# Side-chain changes in a nanobody against a Rieske domain protein

The target, a Rieske domain-containing protein from Sphingobacteriaceae (possibly just one domain of it): MKKTAVLAIGIFLLVSCAKEDSGVPDVYVNYRFLDVEYESKRDENGLFMVSGQGVAGLMIYRISSGNYVAFDRCSTVNPGQKCAVKAEEGSAFTVIDPCSGAKFSVIDGAPAKAPAKKALKKYNVSPAVGGGYTVIN

The starting nanobody: QVQLQESGGGLVQAGGSLRLSCVASGRTDEDARQVWFRQAPGKERKFVAAIDGTNEIFAESVKGRFTISRDNAKNTVHLQMNSLKPEDTAVYYCHSFNIYVYKDYWGKGTQVTVSS

Here is the predicted structure of the unmutated complex.
């Protein structure tokens, strides 16, 4: 009769493969914002920088109406240094790690200039119950 | 009202090239961000390339193979796709966003199919 245990074990081994490892530690993130807060605080290039969240702060960027992406600002060149990427004057699509000169895309976090090799750590952004959006790890 | 129309999609063998065009009709927004996205069957829509003035950026998966250009006189953005791979098979969408108006526009998409 006892045949029920066979099924549960096999599933857990297939959960996650081929995931990028930014080297940025996992920390608790549960940050809520509204469209109007984004509009009032974003810079001229659409970057909304949040301090005090994640490892080195958050970078929030609106891809399209109702669709945001969020990344940890911690540069992946030397994550232990926790150097926060900053908006780059004259560039609509990149942020710069001031410690190394590395650059990353604001759209998908991908390396844009050496010595960057790994993408920025991405957080999930989803609509919040009661309005707005939640950035979560 | 802005309307976007993609063209240039089709069937091509791996290693081949295609050139996509996105023509905007209506008002011209010289400061608007112009973006290409793609969506494979059953997948979420993904960023491919973007241009804003002279600034351009590419998804890691297409760097070195794709280029993007804008002809403001013709309100047209081009995506030149070289060294195509089967994984590039998707519907490609042109997207325009005016940050000042909080209004975005999408084309209807053009199919790109890369056979092995």
């Amino acid at each position: 009769m006892k045949k029920t245990a066979v099924l549960a074990i096999g599933i857990f081994l297939l959960v996650s493969c081929a995931k990028e490892d930014s080297g940025v530690p996992d920390v608790y993130v549960n940050y809520r914002f509204l469209d109007v807060e984004y509009e009032s605080k974003r810079d001229e290039n659409g970057l909304f920088m949040v301090s005090g969240q994640g490892v080195a702060g958050l970078m929030i960027y609106r891809i399209s109406s109702g669709n945001y992406v969020a990344f940890d600002r911690c540069s992946t060149v030397n994550p232990g240094q926790k150097c926060a990427v900053k908006a780059e004057e004259g560039s609509a699509f990149t942020v710069i790690d001031p410690c190394s000169g590395a650059k990353f895309s604001v759209i998908d976090g991908a390396p844009a200039k050496a010595p960057a090799k790994k993408a920025l750590k991405k957080y999930n952004v989803s609509p919040a119950v009661g309005g707005g959006y939640t950035v979560i790890n | 009202q802005v309307q976007l129309q993609e063209s240039g999609g089709g069937l091509v063998q791996a290693g081949g090239s295609l050139r996509l065009s996105c023509v905007a009709s209506g008002r011209t927004d010289e400061d608007a961000r112009q973006v290409w996205f793609r969506q494979a069957p059953g997948k979420e829509r993904k960023f491919v390339a973007a241009i804003d003035g002279t600034n351009e950026i590419f998804a890691e998966s297409v760097k070195g193979r794709f280029t993007i250009s804008r002809d403001n006189a013709k309100n047209t953005v081009h995506l030149q796709m070289n060294s195509l791979k089967p994984e590039d098979t998707a519907v490609y969408y042109c997207h325009s966003f005016n940050i000042y108006v909080y209004k975005d526009y999408w084309g209807k998409g053009t199919q790109v199919t890369v056979s092995s």

The site includes the target's strand from Tyr61 to Ser64, the adjoining Ser65, and loops carrying Arg42, Asn45, Phe93 and Ile107. Numbering runs sequentially along each chain, without an antibody scheme. All structures and binding outcomes here are computed, with no affinity measurements behind them. Each mutant is compared with the parent, meaning the best design so far.

## 1. Ala50Val

Ala50Val is predicted to bind far more weakly. In the parent, this CDR2 alanine rests against target Phe93, while the mutant cannot be placed reliably. Valine is also hydrophobic, so its branched bulk is the likely problem.

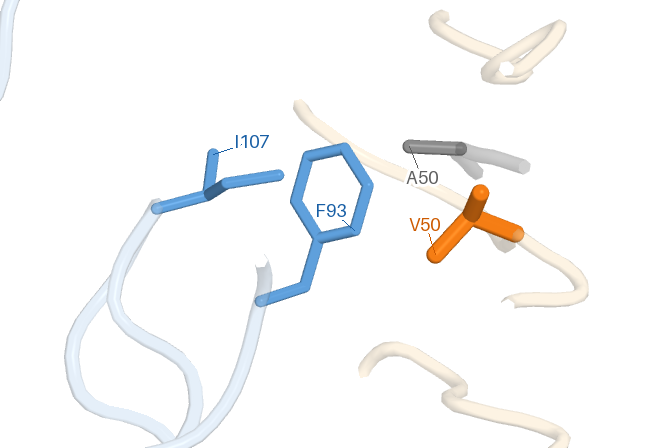
Ala50Val near target Phe93 and Ile107, with the old side chain gray, the new one orange and target residues blue. Only one of the repeated predictions is pictured each time, with dashes for its possible hydrogen bonds; a bond that most other predictions lack is treated as absent in the text.

## 2. Ile57Phe

Ile57Phe is expected to reduce affinity sharply. Ile57 in CDR2 lies against target Phe93 and Ser105, and with phenylalanine the binding mode becomes uncertain. A rigid ring may fit poorly where an aliphatic chain sat.

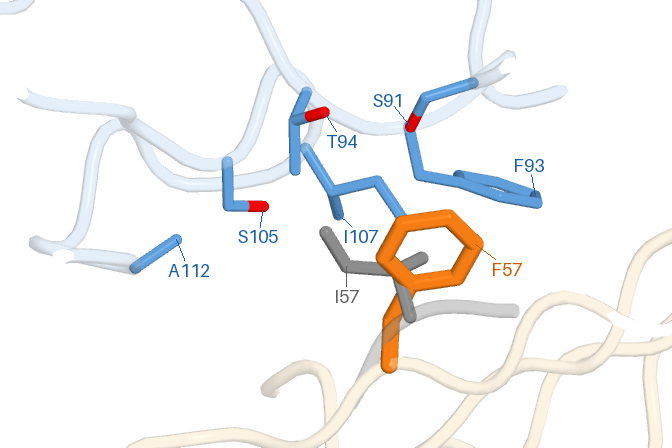
Ile57Phe with target Phe93, Ser105 and Ile107.

## 3. Ile99Ser

The Ile99Ser mutant ranks worse. The parent's CDR3 isoleucine leans on target Arg42, whose long stem offers a nonpolar surface. The mutant has no dependable pose, but serine is plausibly too small and polar to cover that stem.

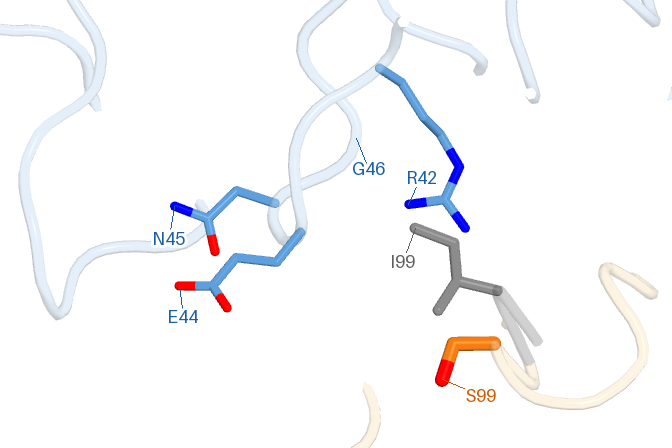
Ile99Ser beside target Arg42, Glu44 and Asn45.

## 4. Arg33Leu and Tyr102Gln

Together, Arg33Leu and Tyr102Gln are predicted to diminish binding greatly. Arg33 in CDR1 hydrogen-bonds to target Tyr61 and contacts Phe93, while Tyr102 in CDR3 lies against target Arg62. Leucine cannot make that bond, and glutamine lacks the ring. The complex is too uncertain to say which loss matters more.

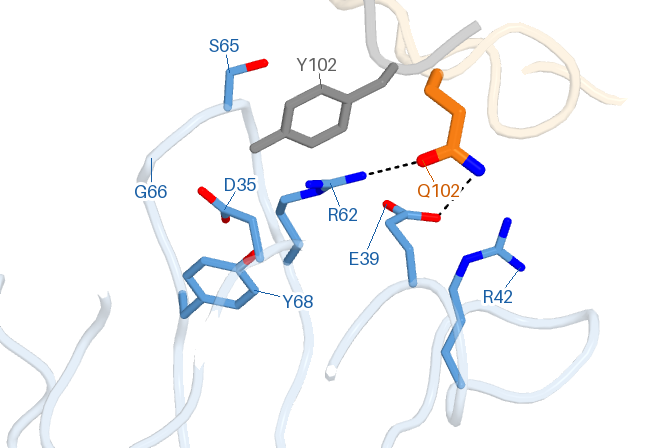
Tyr102Gln with target Glu39, Arg62 and Ser65.

## 5. Ile57Val and Tyr102Phe

Combining Ile57Val with Tyr102Phe is expected to give a weaker binder. The first change trims a carbon from the side chain touching target Phe93 and Ser105, and the second removes the hydroxyl from the ring against target Arg62. No trustworthy pose emerges, and either change could be responsible.

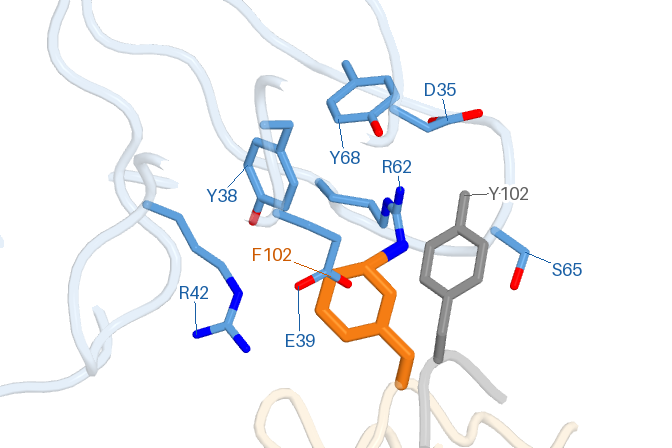
Tyr102Phe among target Asp35, Glu39 and Arg62.

## 6. Asn55Tyr

Asn55Tyr ranks far worse. Asn55 in CDR2 only skims the target loop from Gly90 to Phe93, yet replacing it leaves the docking unresolved. Tyrosine may be too large here, or may disturb the shape of CDR2.

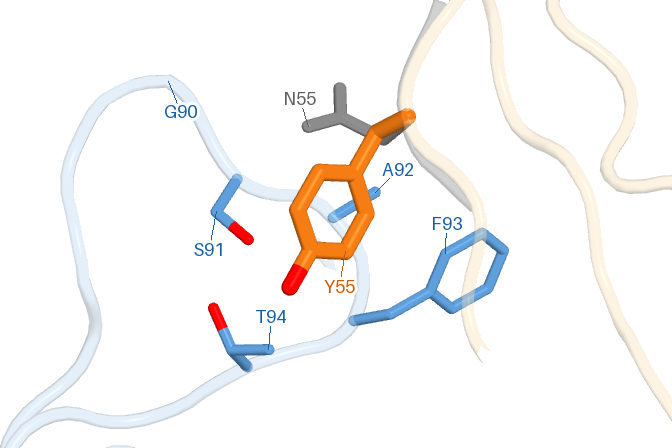
Asn55Tyr, laid onto the parent's pose, beside target Gly90 to Thr94.

## 7. Ala50Met and Tyr102Ile

With Ala50Met and Tyr102Ile, the nanobody is predicted to bind much more weakly. The parent's contacts at these positions are target Phe93 and Arg62, respectively, while the mutant's are undetermined. Crowding at position 50 would agree with the valine result, but losing the tyrosine could also contribute.

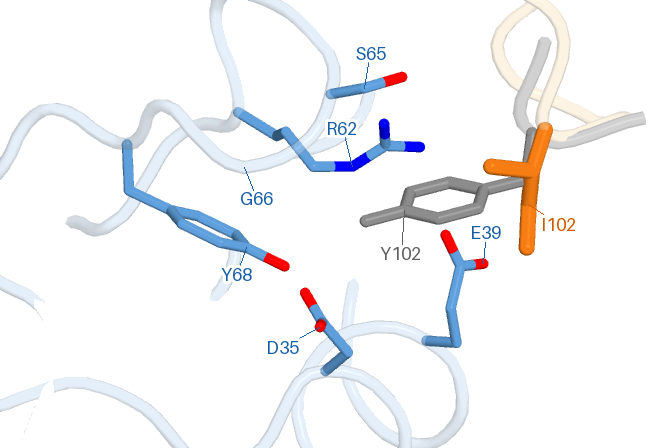
Tyr102Ile, laid onto the parent's pose, with target Glu39, Arg62 and Ser65.

## 8. Phe97Leu

Phe97Leu is expected to enhance affinity, and this mutant becomes the parent. The CDR3 phenylalanine sat against target Arg62, which leucine only brushes. Meanwhile, binder Tyr102 gains contact with target Glu39, and binder Ile99 loses its packing against target Arg42. The smaller side chain may let CDR3 settle more favorably.

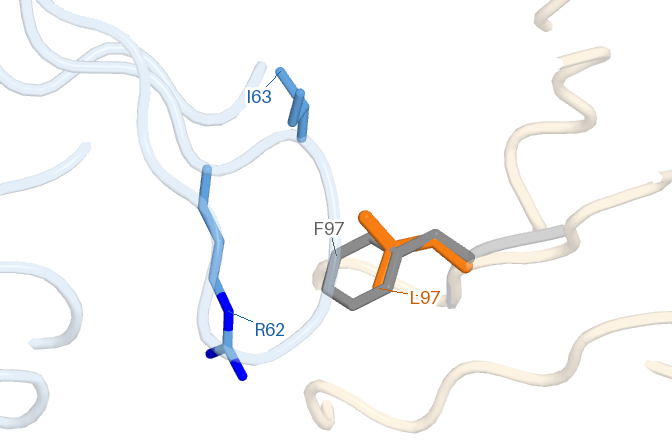
Phe97Leu next to target Arg62 and Ile63.

## 9. Ala59Tyr

Ala59Tyr is predicted to diminish binding. Both alanine and tyrosine at this CDR2 position merely graze target Asp108, so the ring adds no substantial contact. The contacts do not explain the decline.

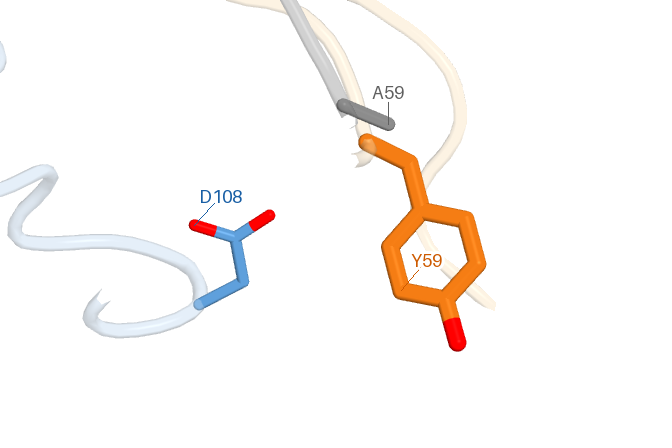
Ala59Tyr near target Asp108.

## 10. Asp104Asn

Asp104Asn is expected to make a far weaker binder. Asp104 in CDR3 nestles against target Ser65 and hydrogen-bonds to its backbone, whereas the mutant finds no reliable placement. Asparagine is nearly the same size but neutral, which suggests that the carboxylate's charge or stronger hydrogen-bond acceptance matters.

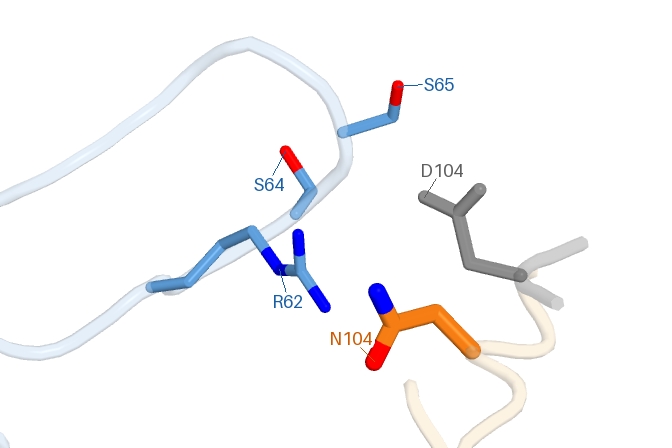
Asp104Asn with target Arg62, Ser64 and Ser65.

## 11. Ile99Leu

The Ile99Leu mutant is predicted to bind more tightly and takes over as the parent, keeping Leu97. Both isoleucine and leucine contact target Asn45 and hydrogen-bond through their backbone to target Arg42. The unchanged contacts leave the gain unexplained, though moving the branch outward might ease the fit.

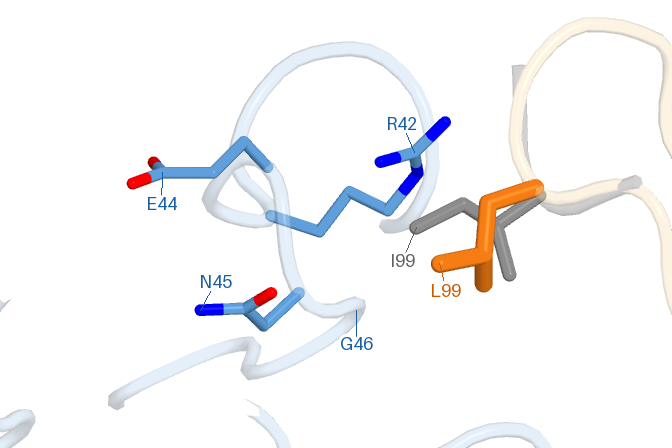
Ile99Leu beside target Arg42, Asn45 and Gly46.

## 12. Asp52Lys and Tyr100Lys

Asp52Lys with Tyr100Lys is predicted to boost binding greatly, and both are carried forward. Lys52 in CDR2 keeps the aspartate's contacts with target Ala92 and Phe93 and adds a hydrogen bond to target Asn45. Lys100 in CDR3, like the tyrosine, hardly reaches target Arg42. Binder Arg33 also trades its bond to the backbone of target Asn45 for bonds to the backbone of target Arg62 and Ile63.

Lysine's reach, and its positive charge near target Glu44, could help at position 52, but neither change is tested alone.

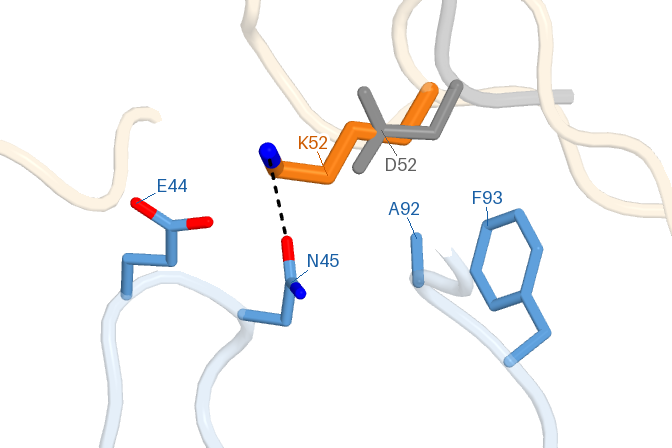
Asp52Lys with target Glu44, Asn45, Ala92 and Phe93.

## 13. Ala50Leu and Tyr102Trp

The pairing of Ala50Leu and Tyr102Trp ranks much worse. Ala50 meets target Phe93, and Tyr102 now lies against target Arg62 and Ser65. Both replacements add bulk, and the pose becomes doubtful. Crowding at either position is plausible.

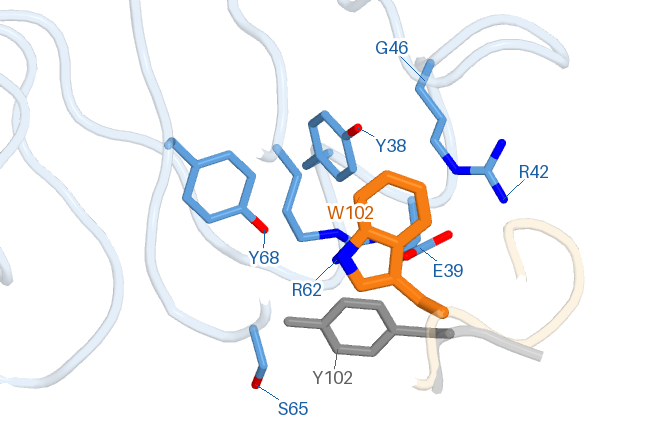
Tyr102Trp, laid onto the parent's pose, with target Glu39, Arg62 and Ser65.

## 14. Ile51Leu

Ile51Leu is expected to leave affinity about the same, so the parent stays. Either side chain at this CDR2 position has only glancing contact with target Phe93. Framework Phe47 of the binder loses contact with target Asp108, at no evident cost.

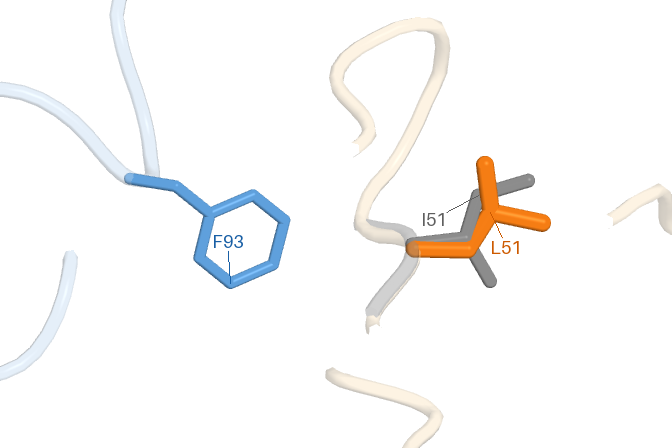
Ile51Leu near target Phe93.

## 15. Arg33Ser

Arg33Ser is predicted to bind more weakly. The arginine contacts target Tyr61 and Phe93, and hydrogen-bonds to Tyr61 and the backbone of Arg62 and Ile63. Serine keeps only a faint touch on Phe93, and binder Phe47 loses target Asp108. Serine is probably too short to span these partners.

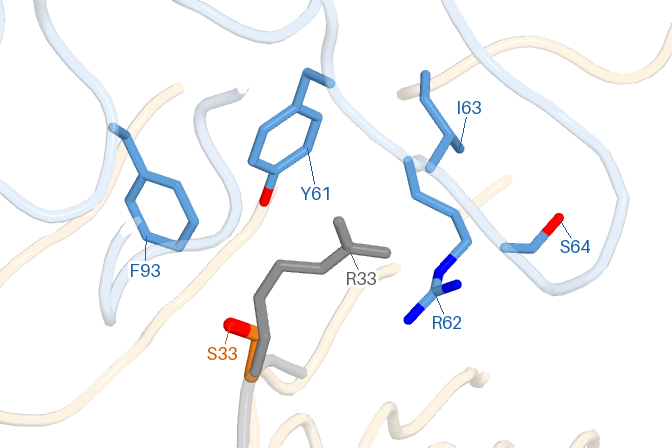
Arg33Ser with target Tyr61, Arg62, Ile63 and Phe93.

## 16. Ile51Thr

Ile51Thr ranks about level with the parent and is not kept. Threonine, like isoleucine, scarcely meets target Phe93. Along with the leucine result, this suggests that position 51 contributes little to recognition.

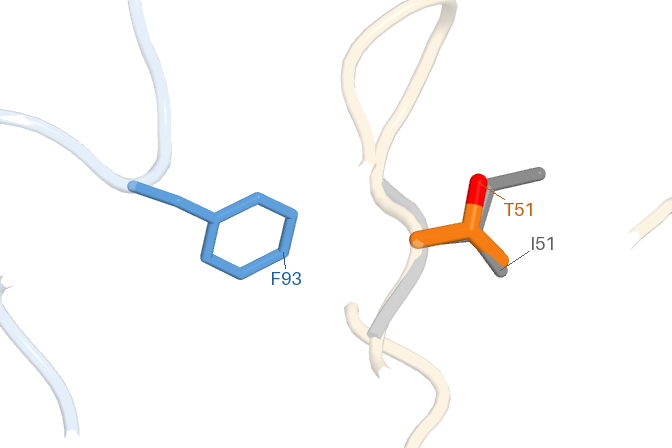
Ile51Thr near target Phe93.

## The resulting design and what the target favors

The best design is mutant 12, carrying Asp52Lys, Phe97Leu, Ile99Leu and Tyr100Lys. It is expected to be a far stronger binder than the starting nanobody, and its interface is modelled with confidence.

Its sequence: QVQLQESGGGLVQAGGSLRLSCVASGRTDEDARQVWFRQAPGKERKFVAAIKGTNEIFAESVKGRFTISRDNAKNTVHLQMNSLKPEDTAVYYCHSLNLKVYKDYWGKGTQVTVSS

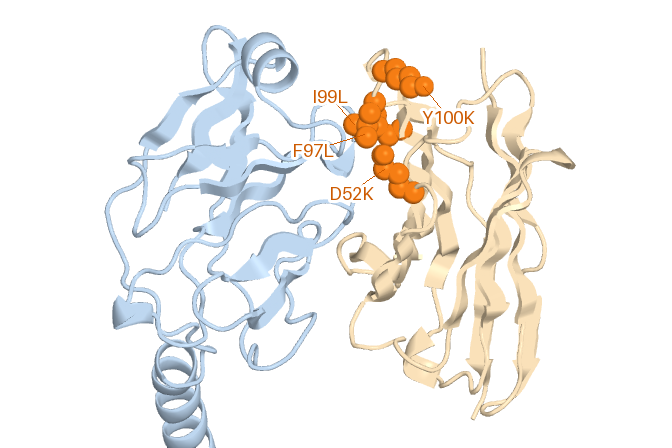
The final complex, with the target pale blue, the binder pale orange and the side chains that differ from the start as orange spheres.

Around target Phe93, the predictions favor a close-fitting set of binder residues: a small Ala50, an aliphatic Ile57, and Asn55, which in the final model hydrogen-bonds to the backbone of target Ala92. Every mutant that enlarges one of these ranks far worse. They also favor long hydrogen-bond donors, with binder Arg33 reaching target Tyr61 to Ile63 and binder Lys52 reaching target Asn45, although Lys52 is only assessed together with Lys100.

In CDR3, the predictions prefer leucine at positions 97 and 99 and a carboxylate at 104 against target Ser65. Tyr102 against target Arg62 is safest retained, though it is never changed alone. Binder Phe37, Phe47, His95 and Trp106 add untested contacts with target Ile63, Ser64, Ile107 and Asp108.

Position 51 looks tolerant. For tighter predicted binding, avoid extra bulk around target Phe93, tyrosine at binder position 59, serine at 33 or 99, and asparagine in place of Asp104.